A nanobody against the helical face of FliT

The surface covered by this nanobody was a mostly helical face of FliT, a flagellar protein from Betaproteobacteria. It included a long helix, where glutamine, asparagine and glutamate side chains flanked an alanine and a leucine, and a neighboring hydrophobic loop that led to a tryptophan. Structures and outcomes alike were computational, with a prediction rather than an assay deciding each verdict.

Target sequence: MAASDFEAYSALSVCVTKMLSAAQAQDWDNMLLQAQLFAELSANLPMIQWGALTGLEQQQLAELLQKCNQDVEELEQKAVTQRGELATLLQNMHNTGKLQRAYDV

Starting nanobody: DVQLVESGGGLVQAGGSLRLSCAASGFTFSNAYMYWGRQAPGKGREWVSGIIPDGGGPAYASSVKGRFTISRDNAKNTLYLQMNNLKPEDTALYYCAKIGQNPFFLVYWGQGTQVTVSS

Modelled complex:
Amino acid sequence: MAASDFEAYSALSVCVTKMLSAAQAQDWDNMLLQAQLFAELSANLPMIQWGALTGLEQQQLAELLQKCNQDVEELEQKAVTQRGELATLLQNMHNTGKLQRAYDV
Amino acid sequence: DVQLVESGGGLVQAGGSLRLSCAASGFTFSNAYMYWGRQAPGKGREWVSGIIPDGGGPAYASSVKGRFTISRDNAKNTLYLQMNNLKPEDTALYYCAKIGQNPFFLVYWGQGTQVTVSS
Repeated sequence: MAASDFEAYSALSVCVTKMLSAAQAQDWDNMLLQAQLFAELSANLPMIQWGALTGLEQQQLAELLQKCNQDVEELEQKAVTQRGELATLLQNMHNTGKLQRAYDV
Repeated sequence: DVQLVESGGGLVQAGGSLRLSCAASGFTFSNAYMYWGRQAPGKGREWVSGIIPDGGGPAYASSVKGRFTISRDNAKNTLYLQMNNLKPEDTALYYCAKIGQNPFFLVYWGQGTQVTVSS
């Protein structure tokens, strides 16, 4: 696997970790920034060519992806628990004009 | 509706053997990278062994190499782990997992089957 491909998945994993840390600290501005970065990284992920990986590379990538998925599951649980914070996030987005132009047609 | 259902776990004495099976459904099994992982009490999940879609190039963690053998039967949508010369440190919940190309759901894993190795 090319080093740039591993870096792409590693950056996604770091992004999720930052989203989780931001949610824990109730830093919703930073969580939104990381969510945008997550969307950009997700759109550009390369296909994984498992057959080209050594056993060590397979292990490293599989463990990275599994940790990323576990962090996403934890983030989802925190979002359910913090539903009042989600209402605040939507209001903050509205106040900054991001959702100001709702469909009024 | 991805389903991964593990079986074959149990209590075994050190030096013994077990064969785990993972029945898969809800996806094209023959196209998926599959692996076995395990989680010992109080520890994180550990990758144990992986196998590419065509069955070639199985890979193993250093702690199990030479003792464990991963295989797949693409006609039966089943993943296997033959575990020989089991040790107490192999005690864990063993689960199978698939890795797809979907960015949000890159890994899907089953509930697991318990393996307990007594000394």

Residues were numbered sequentially along each chain, not by an antibody scheme. At the start, the binder's CDR1 and CDR2 lay around target Trp50 and the first part of the long helix, while CDR3 reached toward target Phe38, Leu45 and Leu65. The binder's framework residues Arg45, Trp47, Tyr95 and Trp109 lined the helix from target Gln59 to Glu73. Each variant was made from the working design, meaning the best binder so far, and was compared with it.

Ala32Tyr/Leu106Val was likely an improvement. Binder position 32, in CDR1, had no stable contact with the target before or after, and position 106, in CDR3, only grazed target Asn69 in either form. The pose moved, bringing binder Trp47 against target Gln58 and taking binder Gln101 off target Met47. The contacts of the mutated residues did not explain the gain, and neither mutation could be credited alone. Both entered the working design.

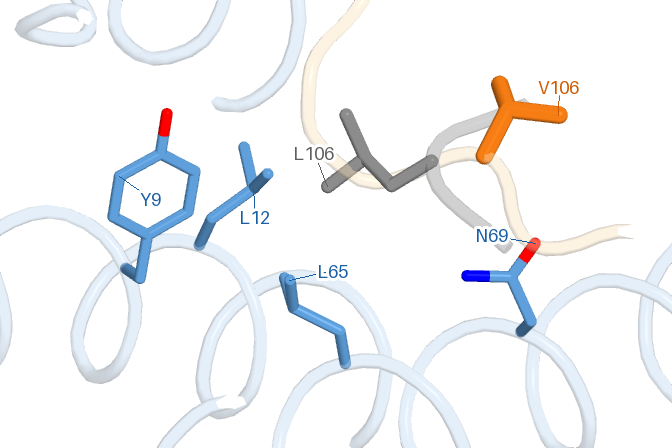
Leu106Val near target Leu65 and Asn69, with the old side chain in gray, the new one in orange and target residues in blue. Dashes in these pictures mark polar contacts in a single prediction; the text goes by what most predictions agree on, which may be fewer bonds.

For Tyr35Ser, the model predicted severely impaired binding. This CDR1 tyrosine had rested on target Ala62 and hydrogen-bonded to target Gln66, whereas serine held no lasting contact. As the pose shifted, binder Ala59 met target Gln58, but the framework lost Arg45 packing and the Tyr95 hydrogen bond at target Gln66, along with the Trp47 backbone bond to target Glu63. Serine was probably too short to carry its hydroxyl to the helix.

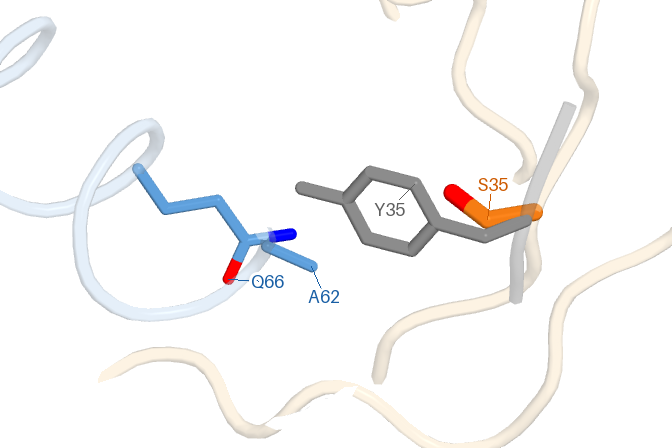
Tyr35Ser with target Ala62 and Gln66.

The computed effect of Tyr33Phe on binding was strongly negative. Binder Tyr33, also in CDR1, had packed against target Trp50 and Gln58 and hydrogen-bonded to that glutamine. With phenylalanine, the nanobody could not be placed reliably. Since this mutation kept the ring and removed only the hydroxyl, the hydrogen bond appeared to be important.

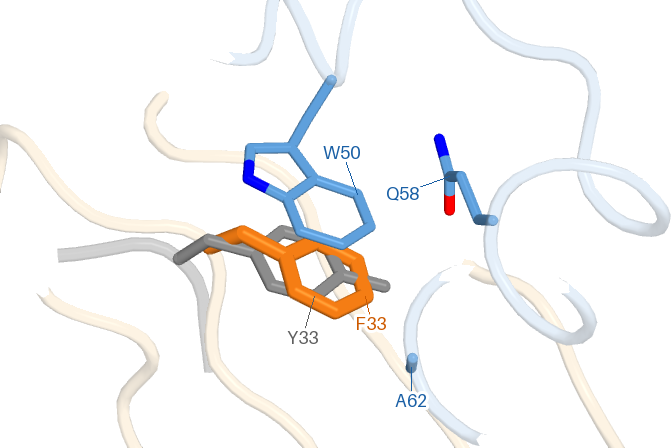
Tyr33Phe with target Trp50, Gln58 and Ala62.

When the binder took on Phe104Ile/Val107Gln, its predicted engagement with the target was impaired. In CDR3, Phe104 had by then settled on target Leu45, and isoleucine instead met target Tyr9, Leu12 and Cys68. Binder Val107 had lain against target Leu65 and Asn69, with a backbone hydrogen bond to the latter. Glutamine gave up Asn69, packed against target Leu65 and Gln66, and bonded to the Leu65 backbone. The pose changed as well, and binder Ile99 left target Ala62. The new contacts evidently did not repay the losses, though the cost could not be assigned to either mutation.

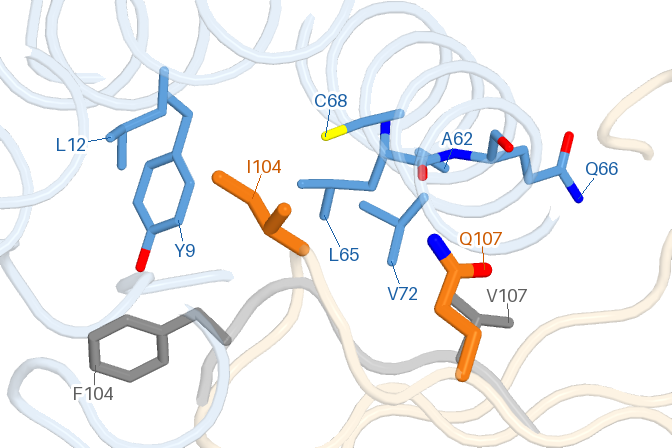
Phe104Ile/Val107Gln, with the old binder laid onto the new pose, near target Tyr9, Leu12, Leu65, Gln66 and Cys68.

Applied to the working design, Tyr33Leu heavily disfavored binding in the model. No trustworthy complex emerged. Leucine remained hydrophobic, but it lacked the flat ring and the hydroxyl with which tyrosine had engaged target Trp50 and Gln58, which suggested that a greasy side chain alone was insufficient.

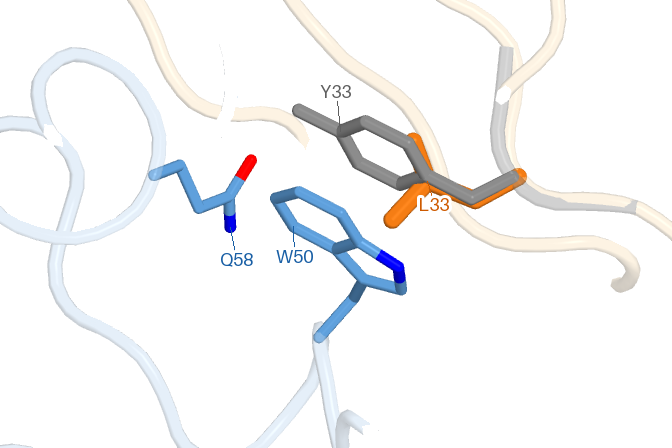
Tyr33Leu laid onto the earlier pose, beside target Trp50 and Gln58.

Val107Lys was likely a major setback. Valine had sat against target Leu65 and Asn69, while the lysine variant found no convincing placement. A long, charged side chain plausibly fitted poorly where the binder's backbone came close enough to hydrogen-bond to the helix.

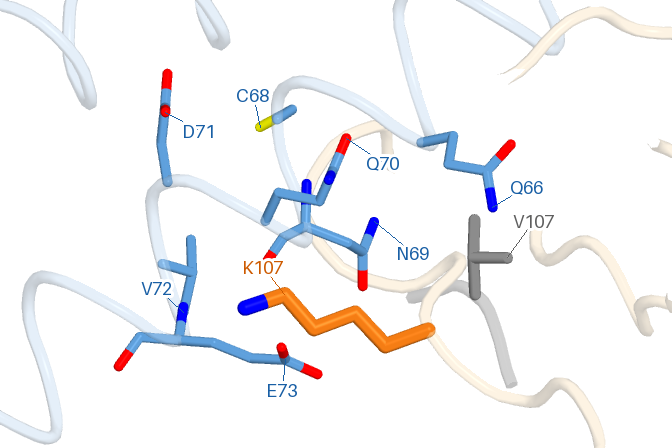
Val107Lys laid onto the earlier pose, near target Gln66, Asn69, Gln70 and Glu73.

The model's output for Phe104Ser was improved binding. The ring's packing against target Leu45 disappeared, and serine merely brushed target Gly97, Lys98 and Gln100. In the altered pose, binder Asn102 gained contact with target Met47. Because serine itself touched so little, the benefit may have come from letting CDR3 settle differently once the bulky hydrophobic group was gone. Ser104 was carried forward.

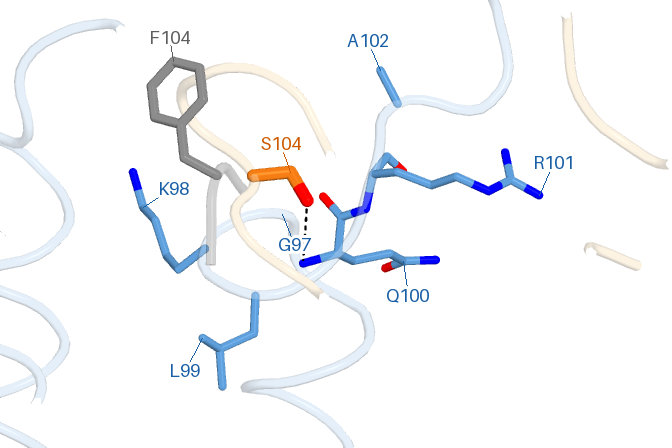
Phe104Ser, with the old binder laid onto the new pose, near target Gly97, Lys98 and Gln100.

The predicted effect of Gly50Leu on binding was sharply negative. Binder Gly50, in CDR2, had been just within reach of target Gln58, and with leucine there the docking became uncertain. A lightly contacting glycine need not mark an empty pocket, and the added bulk may have crowded the binder residues gathered around that glutamine.

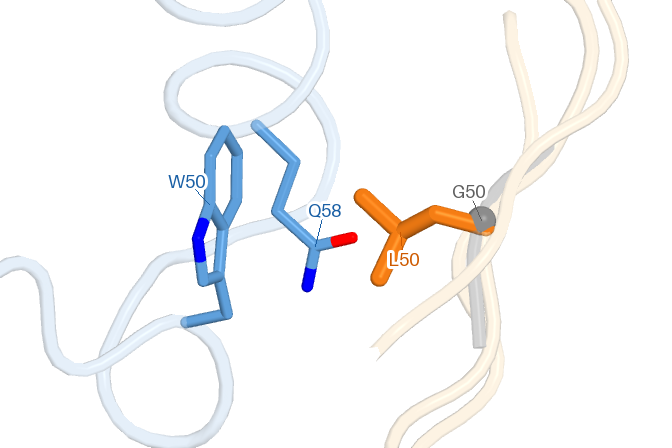
Gly50Leu laid onto the earlier pose, beside target Trp50 and Gln58.

With Tyr33Val, the binder's engagement was expected to be greatly impaired. The tyrosine's contacts with target Trp50 and Gln58 again gave way to an unresolved complex. Valine, short and nonpolar, presumably could neither cover the tryptophan nor bond to the glutamine.

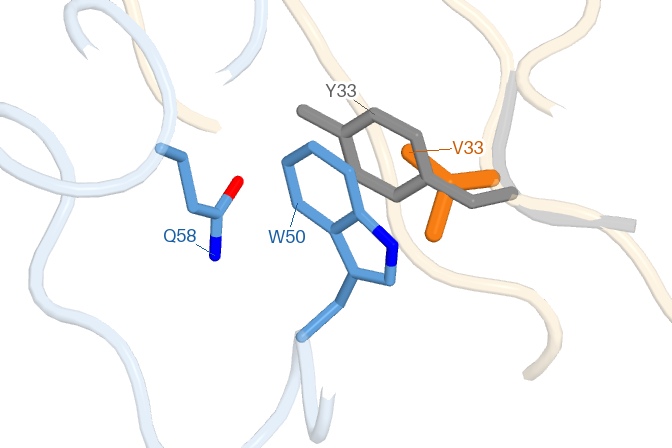
Tyr33Val with target Trp50 and Gln58.

Introduced into the working design, Asn102Leu/Val107Leu strongly disfavored predicted binding. At CDR3 position 102, leucine lost the asparagine's contact with target Met47 and found no steady replacement. Binder Leu107 touched target Gln66 and Asn69 but lacked valine's packing against Leu65 and its backbone bond to Asn69. The pose moved, and although binder Phe105 reached target Cys68, binder Trp47 and Tyr95 lost packing along the helix. Either mutation, or both, could have been responsible.

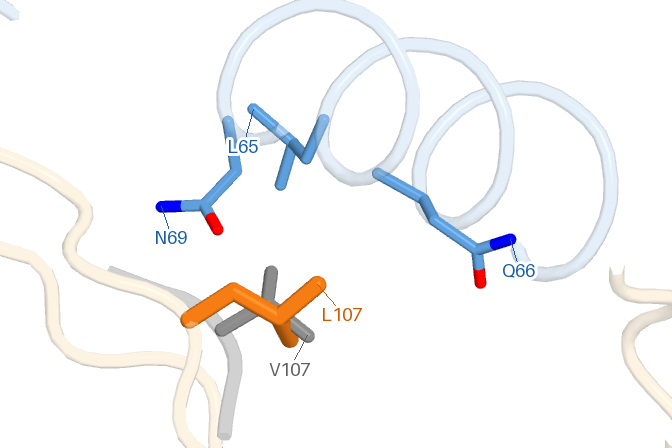
Val107Leu with target Leu65, Gln66 and Asn69.

Val107Asn was likely a large step backward. No dependable pose remained to replace valine's fit against target Leu65 and Asn69. Asparagine is close to valine in size, so excess length could hardly be the whole problem at this position. Taken together, the substitutions suggested a preference for a side chain both compact and nonpolar.

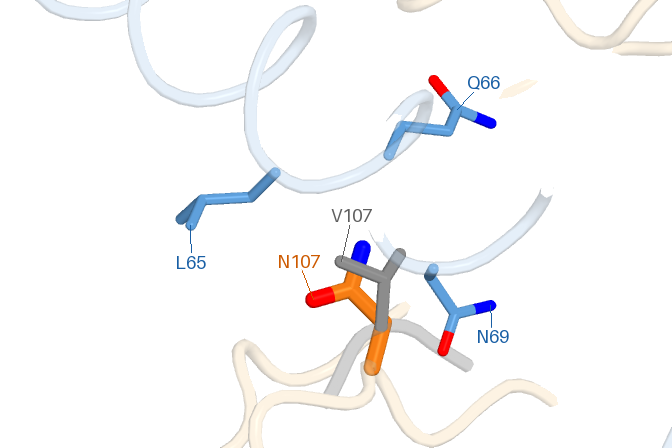
Val107Asn with target Leu65, Gln66 and Asn69.

For Ile52Arg, the model returned impaired binding. This CDR2 isoleucine had leaned on target Trp50, whereas arginine lay against target Gly51 and hydrogen-bonded to its backbone. With the accompanying shift, binder Trp47 came off target Gly55 and Gln58, and binder Tyr95 lost its packing against target Gln66. The new hydrogen bond apparently did not make up for the packing surrendered.

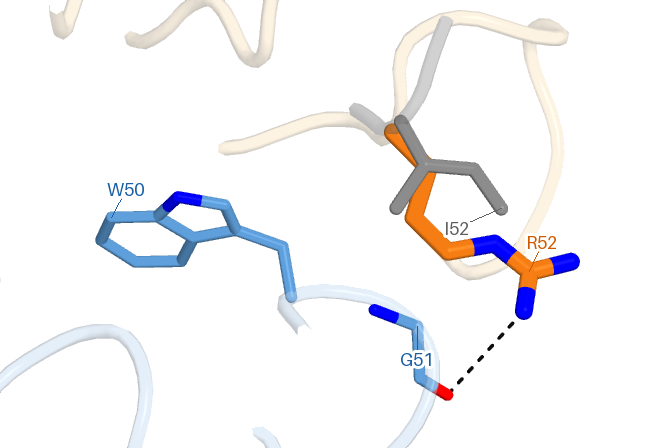
Ile52Arg with target Trp50 and Gly51.

The modelled effect of Val106Asp on binding was positive. In the working design, this CDR3 valine had come to rest on target Leu99. Aspartate made only glancing contact with target Asn69, Gly97, Lys98 and Arg101. Its negative charge may have complemented the nearby lysine and arginine, although no salt bridge was seen, so that explanation remained tentative. Asp106 joined the working design.

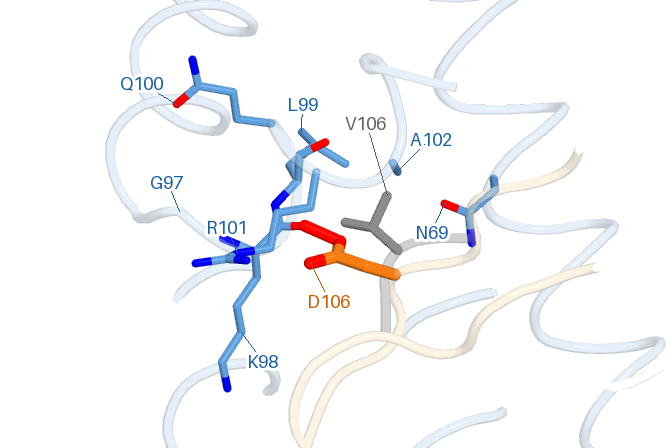
Val106Asp with target Asn69, Gly97, Lys98, Leu99 and Arg101.

Once the binder took on Tyr35Ile, its computed engagement fell steeply. Tyrosine had spanned target Ala62 and Gln66, and the isoleucine variant could not be docked with confidence. As neither a small polar residue nor a branched hydrophobic one had served, the position seemed to need a ring's reach with a hydrogen-bonding tip.

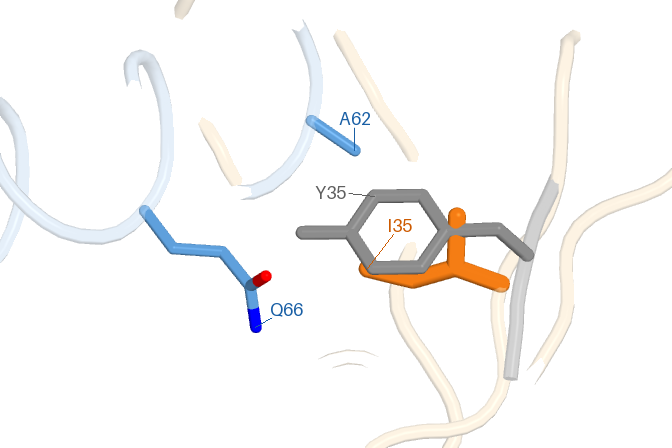
Tyr35Ile with target Ala62 and Gln66.

Applied to the working design, Asn102Ile was predicted to disfavor binding severely. Binder Asn102 by now packed against target Met47 and Ile48 and hydrogen-bonded to the Ile48 backbone. Isoleucine kept none of this, and binder Pro103 also lost target Met47, while binder Phe105 gained target Tyr9. Even a hydrophobic loop exposes polar backbone groups, which probably explained why asparagine engaged it when isoleucine, like leucine earlier, did not.

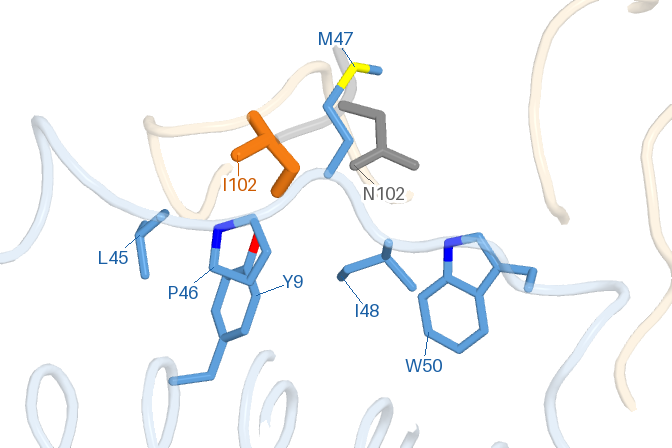
Asn102Ile with target Tyr9, Leu45, Met47 and Ile48.

Ile52Thr was likely a setback. Threonine still touched target Trp50, but contacts changed in CDR3. Binder Asn102 left target Ile48 for a hydrogen bond to the backbone of target Leu45, binder Phe105 replaced Pro103 against that leucine, and binder Ile99 gained target Ala62. The smaller, more polar side chain may have covered the tryptophan less well, though the contacts alone did not settle the cause.

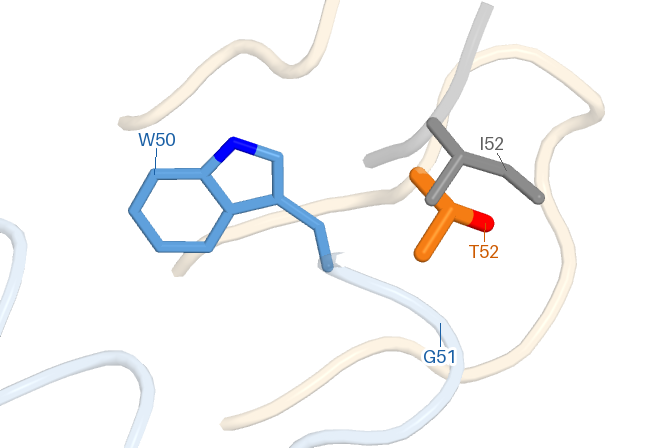
Ile52Thr with target Trp50 and Gly51.

Model output for Tyr33Arg/Ser104Tyr indicated greatly impaired binding. Binder Tyr33 had held target Trp50 and Gln58, while Ser104 had only skimmed target Tyr9, Leu45 and Leu65. The variant yielded no credible arrangement. Earlier results made both the loss of Tyr33 and the return of a ring at position 104 plausible causes, and this pairing could not separate them.

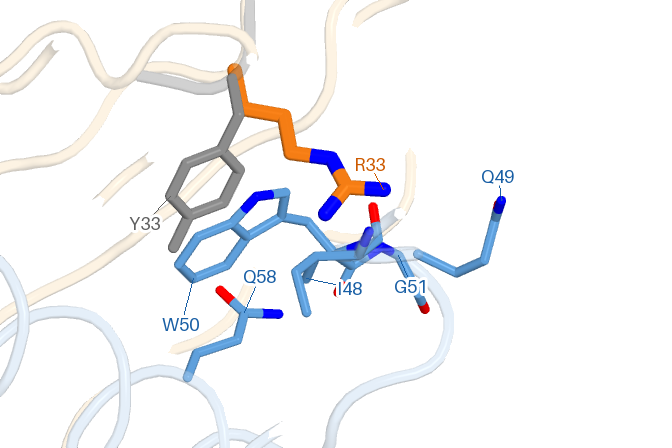
Tyr33Arg laid onto the earlier pose, near target Ile48, Trp50 and Gln58.

The best design overall was therefore the one obtained with Val106Asp, which differed from the start by Ala32Tyr/Phe104Ser/Leu106Asp. Its predicted binding was far better than that of the starting nanobody, and its interface was modelled with moderate confidence.

Final nanobody: DVQLVESGGGLVQAGGSLRLSCAASGFTFSNYYMYWGRQAPGKGREWVSGIIPDGGGPAYASSVKGRFTISRDNAKNTLYLQMNNLKPEDTALYYCAKIGQNPSFDVYWGQGTQVTVSS

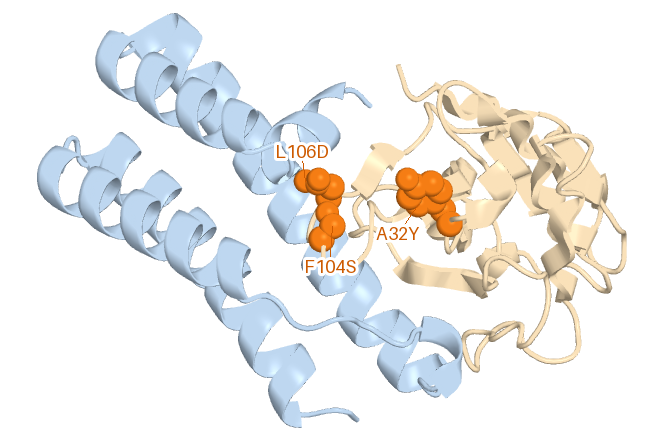
The final complex, with FliT in pale blue, the nanobody in pale orange and the side chains that differ from the start as orange spheres.

Against this face of FliT, the predictions favored a binder with tyrosines at positions 33 and 35, packing against target Trp50 and Ala62 and hydrogen-bonding to target Gln58 and Gln66. They also favored a hydrophobic isoleucine at binder position 52 against target Trp50, an asparagine at 102 to meet the target loop's backbone, and a compact valine at 107 beside target Leu65 and Asn69. The binder's framework residues Arg45, Trp47, Tyr95 and Trp109 supplied much of the contact along the helix, although they were never mutated.

The predicted gains came from around these anchors, with a small serine at binder position 104 and an aspartate at 106 near the target's basic residues, while the contribution of binder Tyr32 was never isolated. The predictions argued against replacing Tyr33 or Tyr35, adding bulk at binder Gly50, making position 52 polar or charged, making 102 aliphatic, or giving 107 a longer or more polar side chain.